# Changes to a nanobody against chorismate mutase

The target was a bacterial chorismate mutase: MAALRGATTLDADTREQVLDRTTELLRELLGRNGLTSSDVVSLLFTATDDVRSEFPAAAVRAAGIADVPMLCARELAIQGGSGIPLCVRVMAHVTTDRPRQELRHPYLRGASQLRSDLPE

The starting nanobody, numbered sequentially along its chain, was: EVQLVESGGGLVQPGGSLRLSCAASGFNFKYFAMSWVRQAPGKGLEWVATISGGGGDTDYVDSVKGRFTISRDNAKKSLYLQMNSLRAEDTAVYYCARVYGFNNEIDYRGQGTLVTVSS

Predicted structure:
Amino acid sequence: MAALRGATTLDADTREQVLDRTTELLRELLGRNGLTSSDVVSLLFTATDDVRSEFPAAAVRAAGIADVPMLCARELAIQGGSGIPLCVRVMAHVTTDRPRQELRHPYLRGASQLRSDLPE
Amino acid sequence: EVQLVESGGGLVQPGGSLRLSCAASGFNFKYFAMSWVRQAPGKGLEWVATISGGGGDTDYVDSVKGRFTISRDNAKKSLYLQMNSLRAEDTAVYYCARVYGFNNEIDYRGQGTLVTVSS
Repeated sequence: MAALRGATTLDADTREQVLDRTTELLRELLGRNGLTSSDVVSLLFTATDDVRSEFPAAAVRAAGIADVPMLCARELAIQGGSGIPLCVRVMAHVTTDRPRQELRHPYLRGASQLRSDLPE
Repeated sequence: EVQLVESGGGLVQPGGSLRLSCAASGFNFKYFAMSWVRQAPGKGLEWVATISGGGGDTDYVDSVKGRFTISRDNAKKSLYLQMNSLRAEDTAVYYCARVYGFNNEIDYRGQGTLVTVSS
């Protein structure tokens, strides 16, 4: 088992963009790692306080996937932090044969400002 | 360059068997889920089967369950489809495909191999 993480941003808080951008994020999260939805054990999403129009997890249900445990949570608002607006993040626990150092963790759109220590 | 080359198609009687092969090159084969998809004359692409990168998980469209078996040999970078109890409705061009993404989307496929099931 391994963990993947990734992030993206919206241009505006709308249901359409939450679904579209979360779907894009999940496609890259799994695609860059050679995985399909059947390899996913669990998903945890976070969203910044300015994302209120829809749960990111609804994108998974909209794709017809009903058997993956999911939670959505609020992203911490830290004084003096980066303050990336309209940001959705994901942590996925997956089954994979890839070594940890070969896993990819995509940071898309405005979330590229959060790039740090993991290869994308 | 990603290359997927299918072989093993042909003419077979109903109830017969065929084994399709796909040789993969240009990417780290074992790290990708792979699928067989098919296109019957005048129809769109239909997903047939998918196998995980390690080979431990398989899934099939209902119409082929119990008759078709997908498998892979990661050392040989090869994907296979054993087709038994073939029916006229299995007639199609069969494509080997690399899966990319959450919804089993396909980013590369081969040129296909024709399977004709006819008396």

Every structure and binding outcome here came from computation, and none was measured.

1. We begin in the binder's third recognition loop, CDR3, with Tyr100 to Phe. The starting sequence, our working design, could not be placed reliably on the target, so what Tyr100 touched was unknown. In our computational screen, the change was predicted to weaken binding. The variant's placement was uncertain too. Phe is Tyr without its hydroxyl, so that group may have been useful.

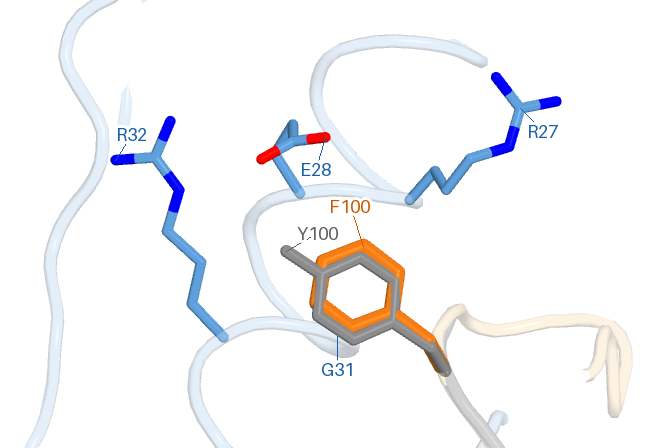
Tyr100 to Phe, with the old side chain in gray, the new one in orange, and target residues Arg27, Glu28, Gly31 and Arg32 in blue. Dashes in these pictures mark polar contacts in a single prediction; only those that persist from model to model count as bonds in the text.

2. Next door in CDR3, Gly101 to Arg put a long, positively charged side chain at a position whose contacts were also unknown. This variant was expected to lose affinity relative to the working design. It had no dependable position on the target, so there were no contacts to explain the loss.

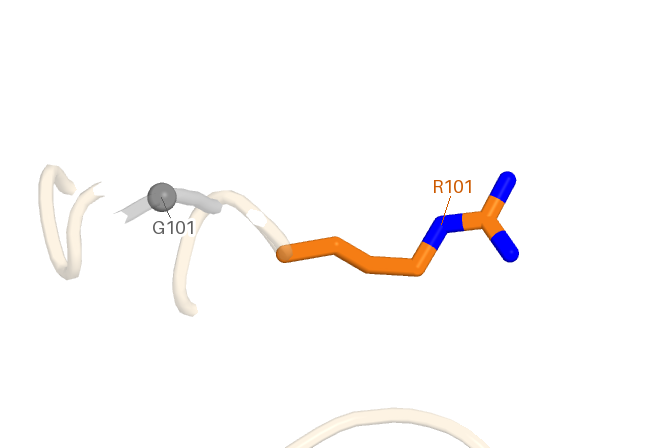
Gly101 to Arg, with the old binder laid onto the new pose and no target residue near enough to draw.

3. Gly101 to Glu put the opposite charge in the same place. The change was thought, from the model, to leave the binder less able to bind. Its contacts were again unresolved, but with both charges faring poorly, the sign of the charge was probably not the issue.

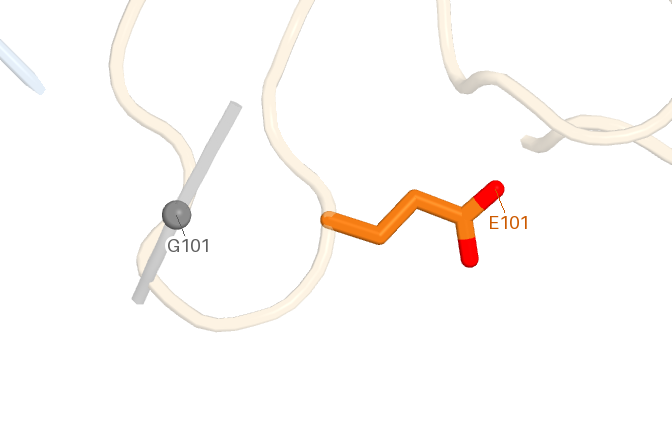
Gly101 to Glu, with the old binder superimposed on the new pose and no target residue within drawing range.

4. Gly101 to Tyr replaced that glycine with a large, neutral aromatic residue. The predicted direction for binding was downward. No trustworthy arrangement of the complex emerged, leaving the cause open.

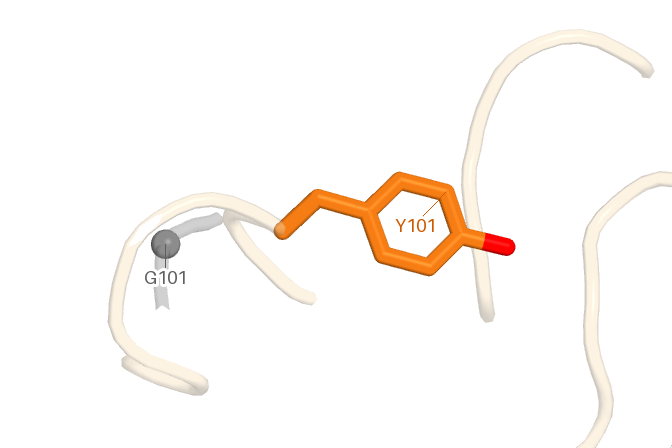
Gly101 to Tyr, with the old binder overlaid on the new pose and no target residue close enough to show.

5. Gly101 to Gln offered a flexible, uncharged polar side chain there. Binding-wise, the variant was predicted to be impaired, and the starting sequence remained the working design. Contacts could not be assigned, though the shared result for such different residues suggested that glycine's small size or backbone freedom mattered.

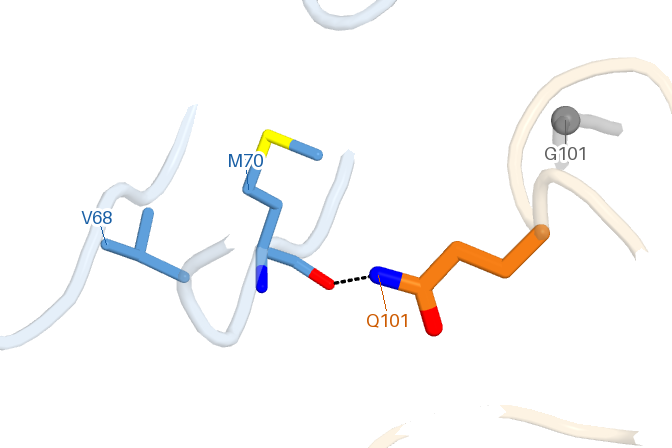
Gln replacing Gly101, with the old binder laid onto the new pose beside target residues Val68 and Met70.

6. In CDR1, Phe32 to Tyr added a hydroxyl to a ring with no established contacts. In this model, the change appeared to leave the binder far better at binding, and it entered the working design. The nanobody now had a credible position, with Tyr32 resting against Gly34 in a target loop. A more polar side chain may have suited this spot, although that contact alone did not explain so large a gain.

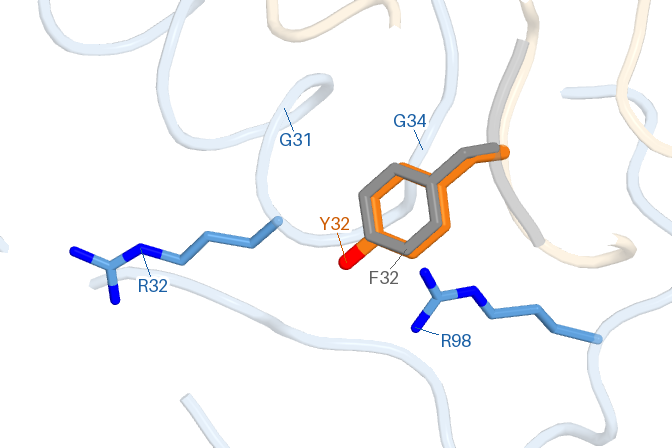
Phe32 to Tyr, near target residues Gly31, Arg32, Gly34 and Arg98.

7. Val99 to Trp enlarged a CDR3 residue that lay against the target's Thr36. Our screen predicted that this would greatly weaken binding compared with the new working design. The binder no longer settled into a reliable position. The likely reason was crowding, since a space that suited compact valine might not hold tryptophan's double ring.

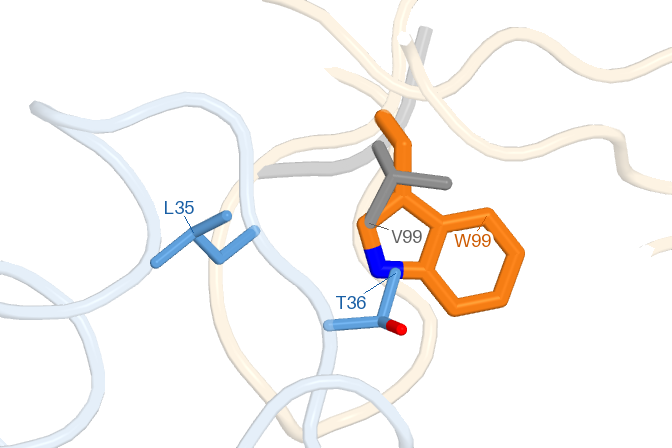
Val99 to Trp, beside target residues Leu35 and Thr36.

8. Gly101 to Tyr came up again, now in a binder carrying Tyr32, where the glycine's backbone formed a hydrogen bond with the target's Thr36. The variant was expected to lose a great deal of affinity. Its placement became uncertain. A backbone running that close to the target probably left little room for an aromatic ring.

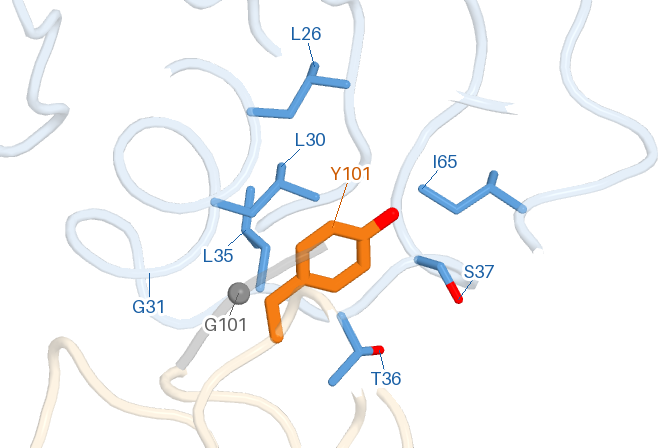
Gly101 to Tyr, among target residues including Leu30, Gly31, Leu35 and Thr36.

9. Phe102 to His altered a CDR3 residue that nestled against the target's Leu26, Leu30, Ser37, Val60 and Ile65, with a hydrogen bond from its backbone to Ser37. The change was thought, on the computed evidence, to leave the binder far less able to bind. No convincing complex remained. Histidine is smaller and more polar than phenylalanine, and was presumably a poor match for this largely hydrophobic patch.

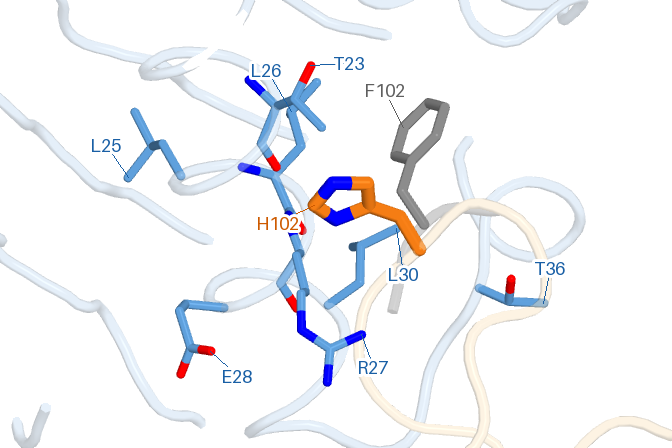
Phe102 to His, with the variant laid onto the earlier design's pose near target residues including Thr23, Leu26, Arg27 and Leu30.

10. Gly101 to Asn placed a short amide side chain where the binder's backbone bonded to the target's Thr36. Predicted binding went sharply downward. The variant could not be positioned with confidence. Asparagine can often adopt backbone angles favored by glycine, so a lack of space seemed a plausible cause.

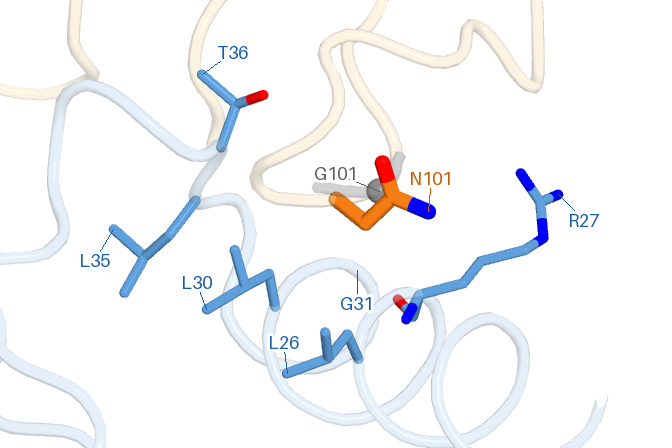
Gly101 to Asn, overlaid on the earlier design's pose, with target residues including Leu30, Gly31, Leu35 and Thr36.

11. In CDR2, Gly54 to Arg replaced a residue that only grazed the target's Asp97. Binding-wise, the variant was predicted to be improved, and it became the working design, with Tyr32 retained. Arg54 lay against Asp97 and formed a salt bridge with it, a pairing of opposite charges that plausibly helped. Other contacts shifted too, and may have contributed. The binder's Phe102 gained packing against the target's Thr23, Arg27 and Ala63 while losing it against Ser37, and the binder's Tyr31 lost its hydrogen bond and packing with the target's Glu102.

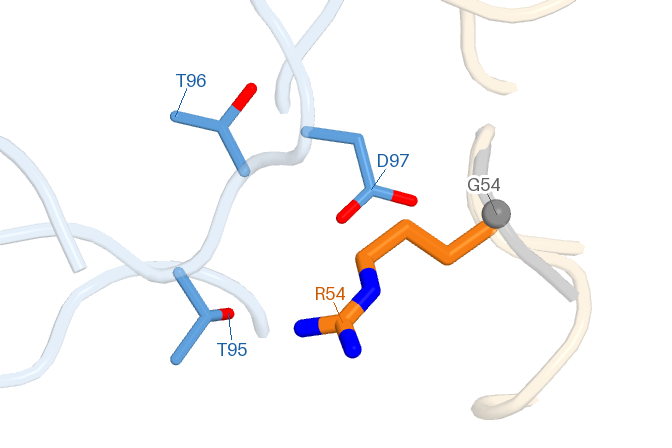
Gly54 to Arg, beside target residues Thr95, Thr96 and Asp97.

12. Gly101 to Pro changed a residue that now lightly brushed the target's Arg27, Leu30, Gly31, Leu35 and Thr36. In this model, the binder appeared far worse at binding. Its position on the target was no longer dependable. Proline adds bulk, restricts the backbone and removes its amide hydrogen, any of which could have disturbed the loop.

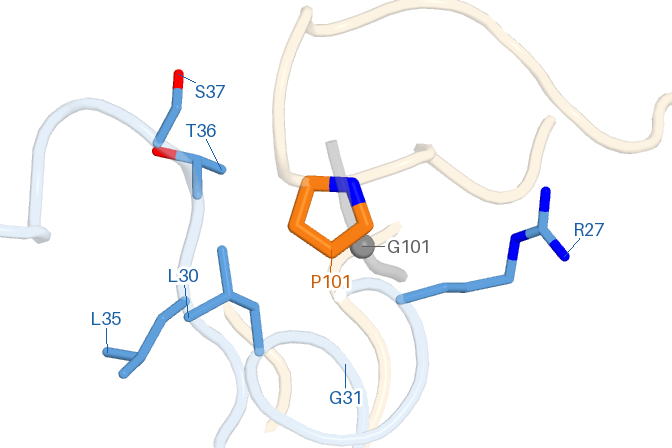
Gly101 to Pro, among target residues Arg27, Leu30, Gly31, Leu35, Thr36 and Ser37.

13. Tyr32 to Gln exchanged the CDR1 ring lying against the target's Gly34 for a slimmer polar side chain. In our screen, this was predicted to strengthen binding, and Gln32 joined Arg54 in the working design. Gln32 made only faint contact with Gly34, while the neighboring Tyr31 gained packing against the target's Asp97. The ring was evidently dispensable, and removing it may have let CDR1 settle more favorably.

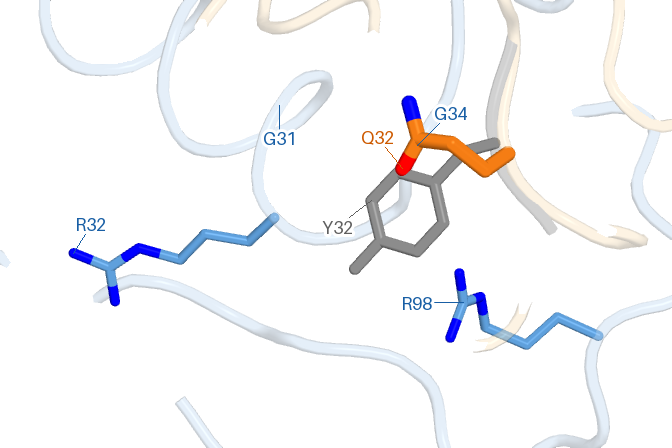
Tyr32 to Gln, near target residues Gly31, Arg32, Gly34 and Arg98.

14. Tyr31 to Phe removed the hydroxyl from a CDR1 ring that rested on the target's Asp97, Arg98 and Pro99. The variant was expected to keep about the affinity of the working design, which retained Tyr31. Phe31 touched the same loop residues, although the binder's Arg54 lost a contact with the target's Thr95. The ring seemed to supply the packing here, with little need for the hydroxyl.

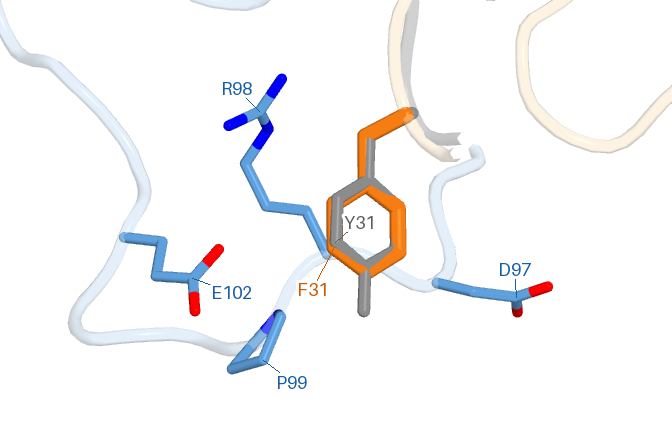
Tyr31 to Phe, with target residues Asp97, Arg98, Pro99 and Glu102.

15. Gly101 to Asn returned, this time alongside Gln32 and Arg54, with the glycine still skimming the target's Arg27, Leu30, Gly31, Leu35 and Thr36. The modelled variant was thought to be far less able to bind. Once more it lacked a reliable placement, suggesting that the changes in the other loops had not eased the constraint on CDR3.

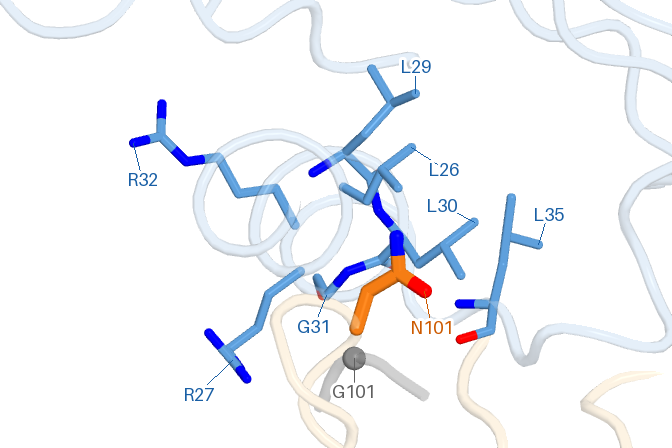
Gly101 to Asn, superimposed on the earlier design's pose, with target residues including Arg27, Leu30, Gly31 and Leu35.

16. Gly101 to Ser introduced a small hydroxyl-bearing side chain among those same light contacts. The predicted direction for binding was downward, and the glycine stayed. Ser101 pressed against the target's Arg27, formed hydrogen bonds to the backbones of Arg27 and Gly31, and bonded through its own backbone to Thr36. The binder's Ala33 also gained packing against Thr36. However, the binder's Tyr100 lost its packing with the target's Arg32, as did the binder's Glu105 with Arg27. Making room for serine may have cost more than the new hydrogen bonds returned.

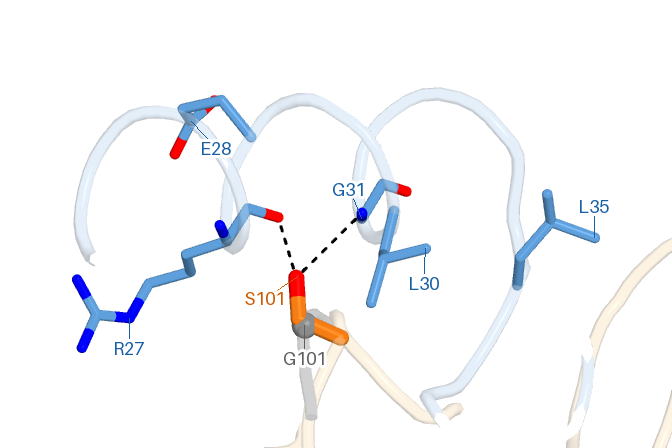
Gly101 to Ser, among target residues Arg27, Glu28, Leu30, Gly31 and Leu35.

The best overall was design 13, which differed from the start by Phe32 to Gln, reached by way of Tyr, and Gly54 to Arg. It was predicted to bind far better than the starting nanobody, with moderate confidence in its modelled interface.

Its sequence was: EVQLVESGGGLVQPGGSLRLSCAASGFNFKYQAMSWVRQAPGKGLEWVATISGRGGDTDYVDSVKGRFTISRDNAKKSLYLQMNSLRAEDTAVYYCARVYGFNNEIDYRGQGTLVTVSS

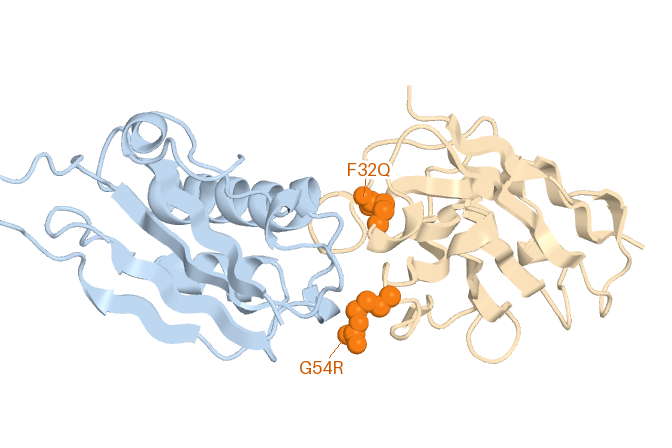
The whole final complex, with the target in pale blue, the binder in pale orange, and the changed side chains, Gln32 and Arg54, as orange spheres.

So what did this target want from a binder? The predictions favored a CDR3 lying close against the target helix around Arg27. The binder's Phe102 set a hydrophobic ring against the target's Thr23, Leu26, Arg27, Leu30 and Ala63. Its Tyr100 covered the target's Arg27, Glu28, Gly31 and Arg32 and formed a hydrogen bond with Glu28, which may explain the earlier preference for Tyr over Phe. Between these rings, glycine beat every replacement tried. The binder's Asn103 bonded to the backbone of the target's Ala63, and its Glu105 formed a salt bridge with Arg27, though neither position was varied.

In the other loops, the predictions favored an aromatic ring at binder position 31 against the target's Asp97 to Pro99, and a polar residue at 32, with Gln ahead of Tyr. Beside it, the binder's Ala33 made a backbone-to-backbone hydrogen bond with the target's Gly34. Arg was preferred to Gly at position 54, although in the final model it rested on the target's Thr95, so the earlier salt bridge with Asp97 may not have been essential. The binder's Asp57 remained near the target's Asp39, a possible repulsion that went untested.

What the predictions argued against was bulky Trp in place of Val99, polar His in place of Phe102, and a side chain at position 101, even one that added hydrogen bonds.